A lysine on one helix of the S4 domain-containing protein YaaA sat at the meeting point of two antibody chains, with the heavy chain packed against it and light-chain glutamates pairing with its charge. Nearby ran a target loop rich in arginine. All structures and binding effects here were computed, and none was measured.

The target, YaaA: MVQKIKIDTEYITLGQFLKLAELIDSGGMAKWFLSEYEIKVNGQQDQRRGRKLRAGDKISIQNAGSFEIV

The starting antibody Fv: VH: QVQLVQSGAEVKKPGASVKVSCKASGYTDTDSLYHWVRQAPGQGLEWVGWISPYFGTTFYAQKFRGRVTMTRDTSISTAYMELSRLRSDDTAVYYCAREEELDDNYGLKYWGRGTLVTVSS VL: QAVLTQPPSVSGAPGQRVTISCTGSSSNVGAGSSVHWYQQLPGTAPKLLIYGDNKRPSGVPDRFSGSKSGTSASLAITGLQAEDEADYYCQSESPDYLGEVFGGGTQLTVL

A model of the two together, with the target as the first chain:
């Protein structure tokens, strides 16, 4: 099951995505989350809080599911 | 107002350890990371690592792994950096800094005044 | 470790425009990582000058601007003033994804 995350800007960062997906409560938790969970963006591992994500990007998170930016 | 108050200057001999503190006040986002950044005399800024005050999780620059330990005490809003097996090229001003989320970005908005650590025989 | 490369020094006359480059790699700047800039006046702690490539914090004059293209970022200062004489650092994510790296710094002299 792929959860859709709607954005109304050109992009969001991976850190912002984690907040919007309710995987973290604040931006300060993002580095912790990224240190604990493997994340793939469009099939490639990416642990950067500042990674820009745009509509059509697909995110896979270890033990937390799959997401698509829409 | 946000303030980061660091412990005072230290003079150490080679082989010793030093522990620098950074007390935060006025900060509304208690989850924001503390960063440690050092600057040797006449040199540039060098990132040492960060600590999450909420989780206690740390990440260190490769150069310092095995010699640096960052801790925190949330009850007094204080972060610590300890550097062991000191040598003369560890002489530097050690800054603590904290992130602020600004338009989905995390600049180092807040800085302490720095702590001079001098390592000499 | 990835290095952010800055010229060691630049200079300009009052009123002139100067630019300071910050060249990273495909694994940090070129992969979309944000670049931040700091001003360090003599004897003081660094001050956040530009964040997120091109955004100014409150209180930073609009004669300071940032840009990023490919693997490189640039800080531009127009209307150069004597008080702009300082060291300038860029900063971005390190290639190990969780850490940070500063550029080597650029000493700006106003002649």
């Amino acid at each position: 099951m792929v959860q859709k995350i709607k954005i109304d800007t050109e992009y969001i960062t991976l850190g912002q995505f984690l907040k919007l997906a309710e995987l973290i409560d604040s931006g300060g938790m993002a580095k912790w989350f990224l240190s604990e969970y493997e994340i793939k963006v469009n099939g490639q591992q990416d642990q950067r809080r500042g990674r820009k994500l745009r509509a059509g990007d697909k995110i896979s998170i270890q033990n937390a599911g799959s997401f698509e930016i829409v | 107002q946000v303030q980061l108050v660091q412990s005072g200057a230290e003079v150490k001999k080679p082989g010793a350890s030093v522990k620098v503190s950074c007390k935060a006040s006025g900060y509304t986002d208690t989850d924001s990371l503390y960063h440690w950044v050092r600057q040797a005399p006449g040199q540039g800024l060098e990132w040492v690592g960060w600590i999450s005050p909420y989780f206690g999780t740390t990440f260190y620059a490769q150069k310092f792994r095995g010699r640096v330990t960052m801790t925190r005490d949330t009850s007094i809003s204080t972060a610590y950096m300890e550097l062991s097996r000191l040598r003369s090229d560890d002489t530097a001003v050690y800054y603590c800094a904290r992130e602020e989320e600004l338009d989905d970005n995390y600049g180092l908005k807040y800085w302490g005044r720095g702590t001079l650590v001098t390592v000499s025989s | 470790q990835a290095v952010l490369t800055q010229p060691p020094s630049v200079s300009g006359a009052p009123g002139q425009r100067v630019t300071i480059s910050c060249t990273g790699s495909s694994s940090n700047v070129g992969a979309g990582s944000s670049v931040h800039w700091y001003q360090q006046l003599p004897g003081t702690a660094p001050k956040l000058l530009i964040y997120g490539d091109n955004k100014r914090p409150s209180g930073v004059p609009d004669r300071f601007s940032g840009s990023k293209s490919g693997t490189s970022a640039s800080l531009a200062i127009t209307g150069l003033q004597a008080e702009d004489e300082a060291d300038y650092y860029c900063q971005s994510e390190s290639p190990d994804y969780l850490g940070e790296v500063f550029g080597g710094g650029t000493q700006l002299t106003v002649l």

Binder residues carry the prefix H: (heavy) or L: (light), and target residues have none. Numbering is sequential along each chain.

## Step 1: Asparagines

H:D104N + L:S33N was predicted to be a wash. In CDR-H3, asparagine traded the aspartate's hydrogen bonds to Thr13 for one to Gln16. In CDR-L1, L:Asn33 bonded to Arg48 as the serine had. The starting design stayed.

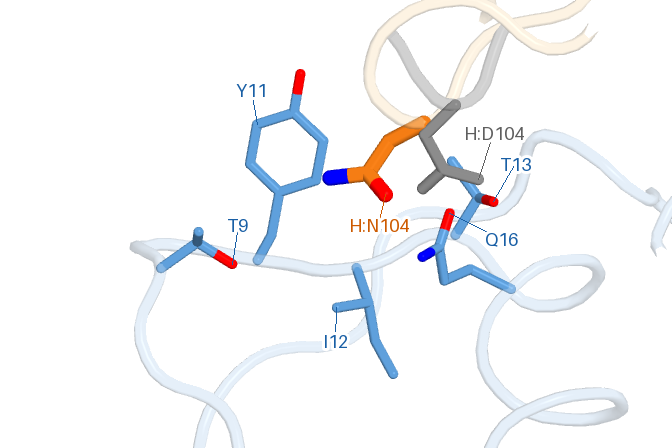
H:D104N near Thr13 and Gln16, with the old side chain gray, the new one orange and target residues blue. Only one of the repeated predictions is pictured each time, with dashes for its possible hydrogen bonds; the text counts only contacts that most of the models share.

## Step 2: Removing rings

Predicted binding after H:F55G + L:Y97L was on par with the start, so neither mutation was kept. Glycine gave up the CDR-H2 phenylalanine's packing against Met29 and Trp32, though H:Tyr54 reached Trp32 and may have compensated. In CDR-L3, leucine rested against Gln47, which the tyrosine had only grazed.

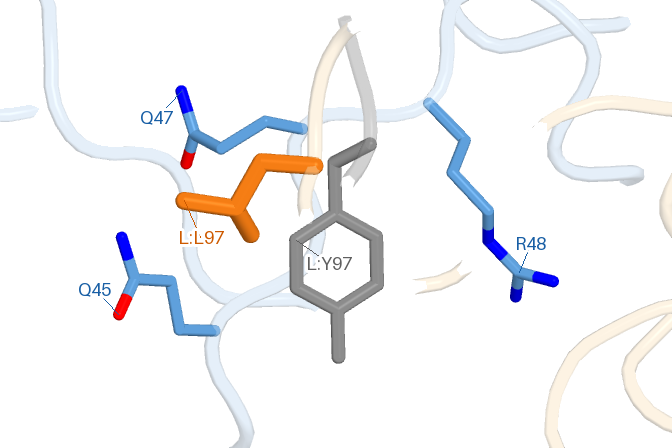
L:Y97L beside Gln45, Gln47 and Arg48.

## Step 3: Both third loops

In the modelled complex, H:D104F + L:G99S bound less favorably than the start and was dropped. H:Phe104 lay against Thr9, Ile12 and Gln16, bonding to Thr13 only through its backbone. L:Ser99, like the glycine, made no lasting contact, but neighboring L:Leu98 lost its hold on Lys31 and Leu34. Either mutation could have been responsible.

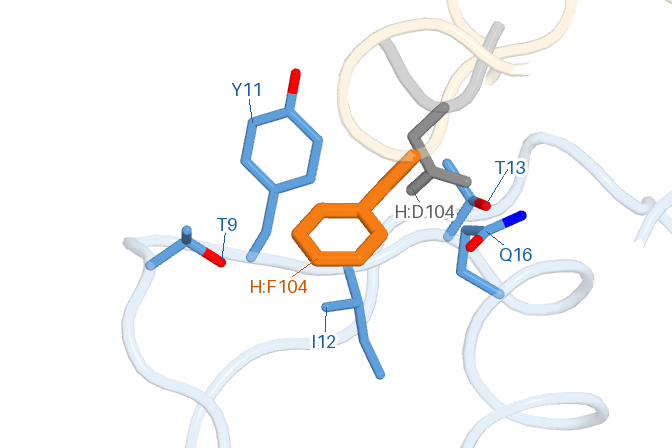
H:D104F among Thr9, Ile12, Thr13 and Gln16.

## Step 4: Aromatics in CDR-H1

The model said H:D29F + H:D31Y weakened the interface, and the start stood. H:Phe29 found no steady partner, while H:Tyr31 replaced a hydrogen bond to Ser26 and packing on Gly28 with glancing contacts. H:Asp104 also let go of Thr13.

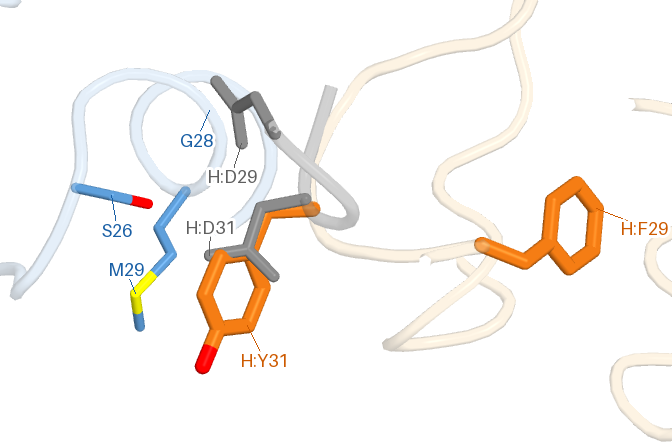
H:D29F + H:D31Y near Ser26, Gly28 and Met29.

## Step 5: An acid and a ring in CDR-L1

What L:G32D + L:S34Y did to predicted binding was strengthen it. Where glycine had merely brushed the basic loop, L:Asp32 formed salt bridges with Arg51 and Arg54 and a backbone-to-backbone hydrogen bond with Lys52. L:Tyr34 added packing on Gly50.

Matching the loop's positive charge and covering more of its surface plausibly outweighed the contacts H:Asp104 lost with Thr13 and Gln16. This became the best design so far.

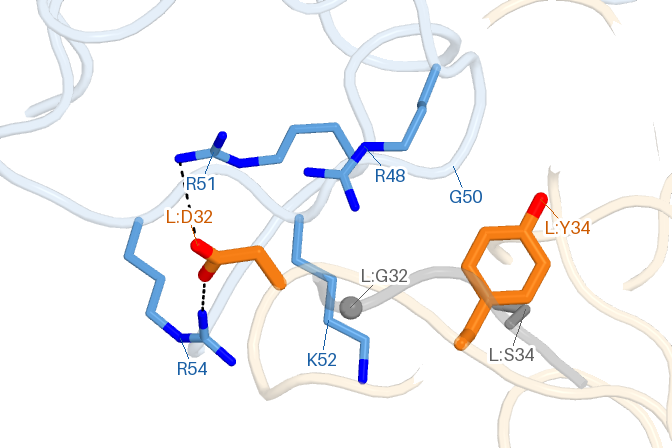
L:G32D + L:S34Y against Gly50, Arg51, Lys52 and Arg54.

## Step 6: Moving a negative charge

The computed effect of H:E101I + L:S33D was detrimental, and the pair was discarded. Isoleucine erased the CDR-H3 salt bridge to Lys19. L:Asp33 paired with Arg48, replacing the serine's backbone bond to Lys52. The new salt bridge apparently did not repay those losses.

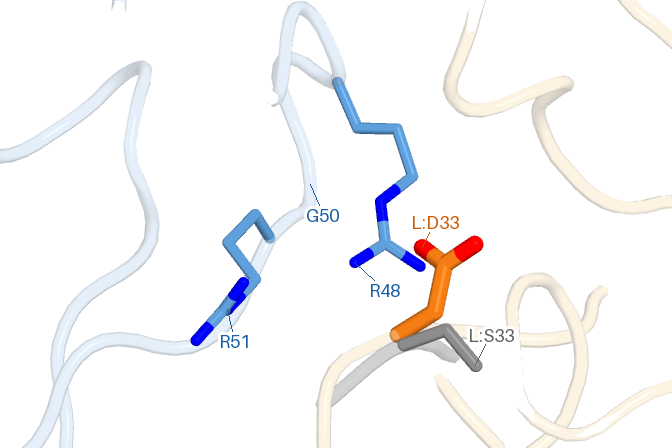
L:S33D near Arg48, Gly50 and Arg51.

## Step 7: Reversing a charge in CDR-L3

H:F55I + L:E93K was a large predicted setback and was not kept. L:Glu93 had paired with Lys31, packed on Arg48 and bonded to the backbone of Arg49 and Gly50. Lysine instead put positive charge beside Lys31 and Arg49, making repulsion a likely cause. H:Ile55 held on to Trp32 but lost Met29.

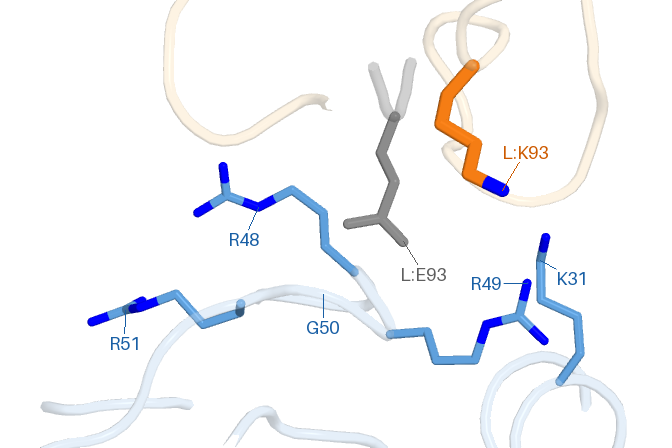
L:E93K among Lys31, Arg48, Arg49 and Gly50.

## Step 8: Removing rings in a new setting

Modelled binding after H:F55G + L:Y97L matched the best design so far, which stayed in place. H:Tyr54 again met Trp32 once the phenylalanine's packing was gone. This time leucine lost the tyrosine's contact with Gln47, suggesting that neither ring was essential.

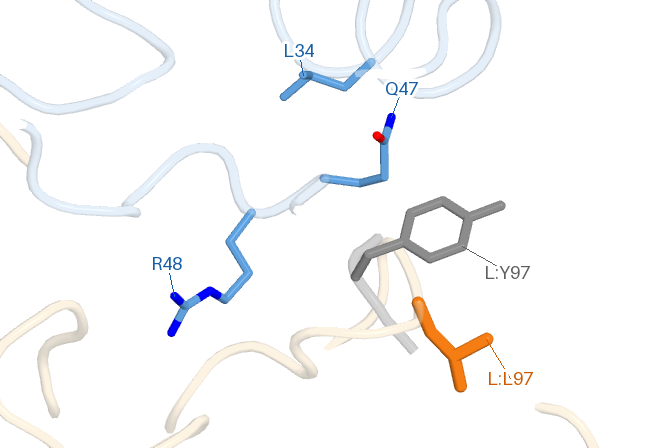
L:Y97L near Leu34, Gln47 and Arg48.

## Step 9: Aspartate and glycine in CDR-L1

In the computed complex, L:A31D + L:Y34G bound about as favorably as the best design so far and was set aside. L:Asp31 kept the alanine's backbone bond to Arg54 without adding a salt bridge. Glycine surrendered the packing on Gly50, hinting that L:Tyr34 had been the lesser contributor in step 5.

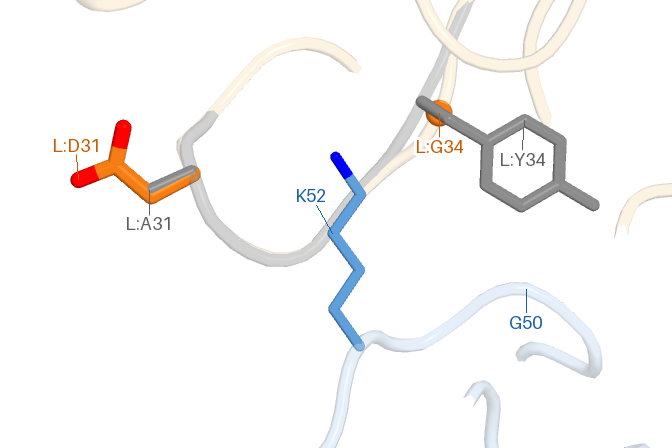
L:A31D + L:Y34G beside Gly50 and Lys52.

## Step 10: Hydrophobic side chains

The model said H:D104F + L:G30V left interface strength about the same, so nothing was adopted. H:Phe104 exchanged a hydrogen bond to Tyr11 for packing on Gln16, and L:Val30 in CDR-L1 stayed clear of the target. L:Asp32 lost its salt bridges, and the contacts do not explain why that cost so little.

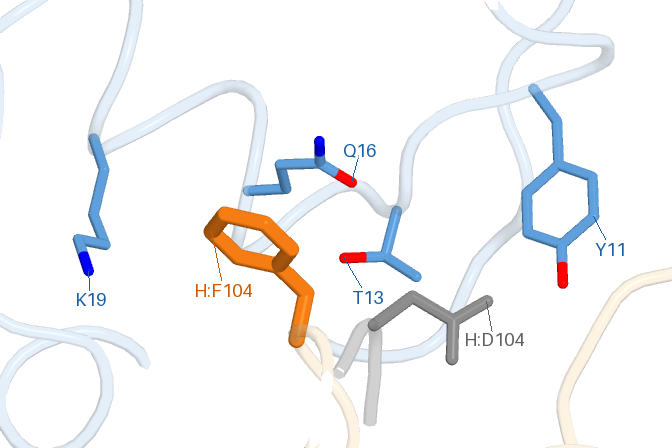
H:D104F near Tyr11, Thr13, Gln16 and Lys19.

## Step 11: Valine and leucine

What H:F55V + L:E93L did to predicted binding was leave it much as it was, and neither was carried forward. H:Val55 kept only Trp32, while L:Leu93 packed on Arg48 without the glutamate's polar bonds. Contacts elsewhere shifted just as in step 7, so that setback probably came more from adding a positive charge than from losing a negative one.

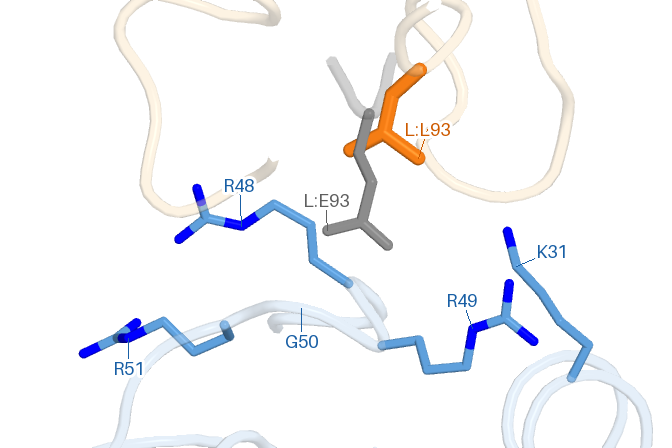
L:E93L among Lys31, Arg48, Arg49 and Gly50.

## Step 12: An amide and an arginine

The predicted effect of L:D32N + L:Y97R was neutral, leaving the best design so far unchanged. L:Asn32 lost the salt bridges but still packed on Arg51, kept the Lys52 backbone bond and hydrogen-bonded to Arg54. Shape and hydrogen bonding may therefore suffice there. L:Arg97 lay against Gln47, as tyrosine had.

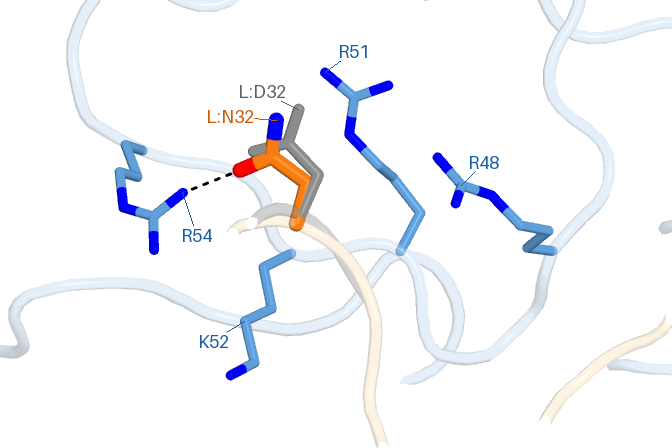
L:D32N beside Arg51, Lys52 and Arg54.

## Step 13: Small residues for acids

H:E99S + L:D32G was likely a major setback, according to the model, and was dropped. It removed the CDR-H3 glutamate paired with Arg49 and the aspartate paired with Arg51 and Arg54. The variant could not be placed reliably, so its contacts are unknown. Since the start had managed with L:Gly32, losing H:Glu99 may have mattered considerably.

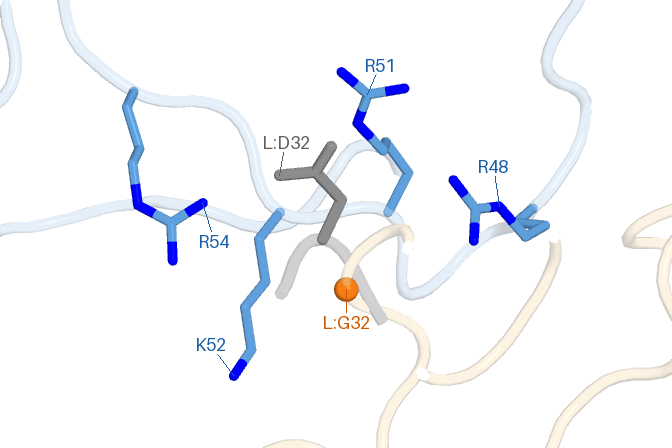
L:D32G laid onto the earlier design's pose, near Arg51, Lys52 and Arg54.

## Step 14: Both first loops

Predicted binding after H:D31Y + L:N28S was better than that of the best design so far, and both mutations were kept. H:Tyr31 exchanged the hydrogen bond to Ser26 for packing across Ser26, Gly28 and Met29, where glycine leaves room for a flat ring. L:Ser28, like the asparagine, had no stable contact.

The same tyrosine had only skimmed this patch in step 4. Both its partner mutation and the light chain differed now, so its value may depend on context.

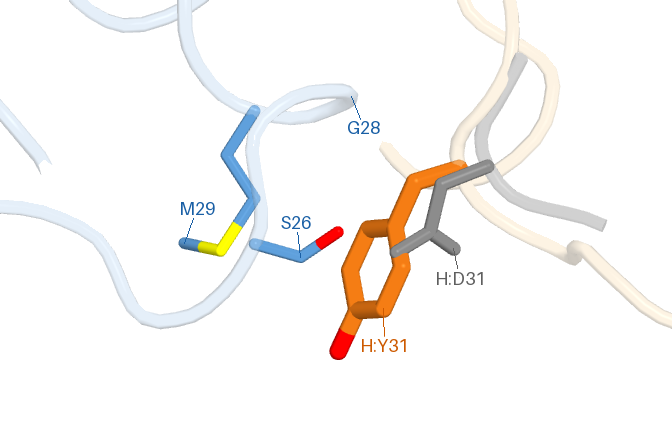
H:D31Y beside Ser26, Gly28 and Met29.

## Step 15: Arginine and phenylalanine

In the modelled complex, H:L33R + L:Y97F bound far less favorably than the best design so far and was rejected. H:Leu33 in CDR-H1 had packed on Lys31, and L:Tyr97 on Gln47 and Arg48. No dependable pose emerged. Arginine beside Lys31 is the likelier culprit, since L:Tyr97 had tolerated more drastic replacements.

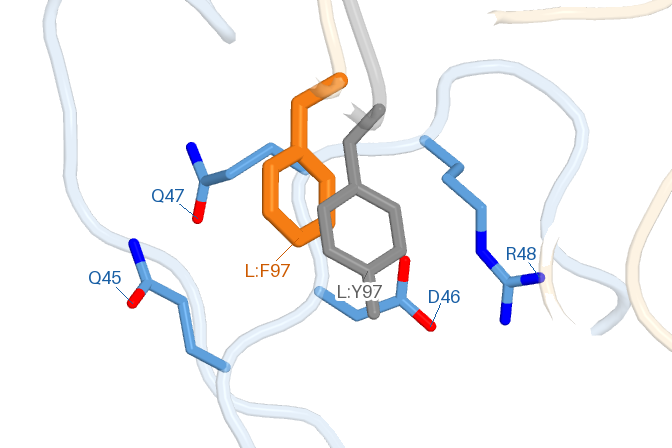
L:Y97F near Gln45, Asp46, Gln47 and Arg48.

## Step 16: Phenylalanine and threonine

The model said H:D104F + L:S33T left the interface about as strong as before, and neither was kept. H:Phe104 retained packing on Gln16 but not Thr13. L:Thr33 bonded to the Gly50 backbone in place of the serine's link to Lys52. The H:Glu101 salt bridge to Lys19 also disappeared, with no evident net cost.

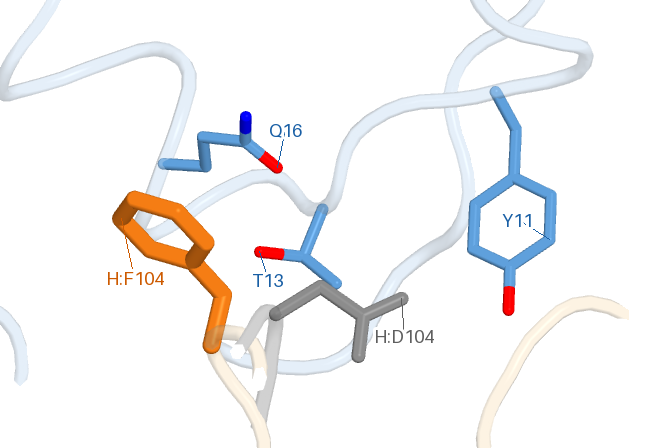
H:D104F beside Tyr11, Thr13 and Gln16.

## What YaaA wants from a binder

The best design overall came from step 14 and carried H:D31Y + L:N28S + L:G32D + L:S34Y. It was predicted to bind far better than the start, with a confidently modelled interface.

Its sequence: VH: QVQLVQSGAEVKKPGASVKVSCKASGYTDTYSLYHWVRQAPGQGLEWVGWISPYFGTTFYAQKFRGRVTMTRDTSISTAYMELSRLRSDDTAVYYCAREEELDDNYGLKYWGRGTLVTVSS VL: QAVLTQPPSVSGAPGQRVTISCTGSSSSVGADSYVHWYQQLPGTAPKLLIYGDNKRPSGVPDRFSGSKSGTSASLAITGLQAEDEADYYCQSESPDYLGEVFGGGTQLTVL

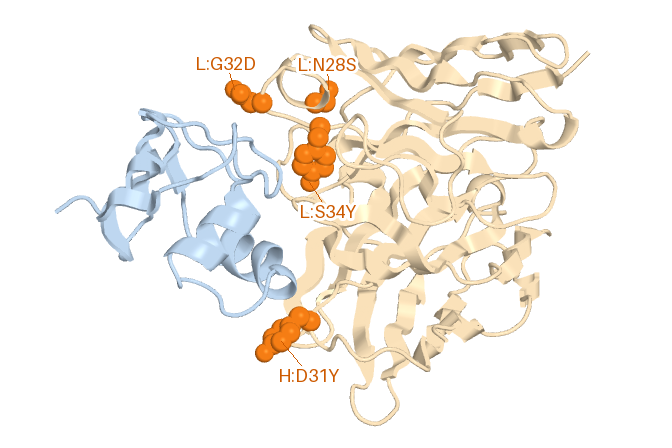
The final complex, with the target pale blue, the binder pale orange and side chains that differ from the start as orange spheres.

The predictions favored acidic or polar partners for the basic loop from Arg48 to Arg54, especially H:Glu99 facing Arg49 and aspartate or asparagine at L:32. Around Lys31, the best design kept packing from H:Leu33 and H:Trp50 and negative charge from L:Glu93 and L:Glu100, though leucine was tolerated at L:93. Tyrosine at H:31 appeared to suit the Ser26, Gly28 and Met29 patch when it could pack closely.

H:55, L:34 and L:97 looked more forgiving, while the evidence at H:101 and H:104 was mixed. Because mutations came in pairs, these assignments remain inferences. The predictions argued most strongly against placing positive charge near Lys31 and Arg49, and against stripping the acids from H:99 and L:32 together.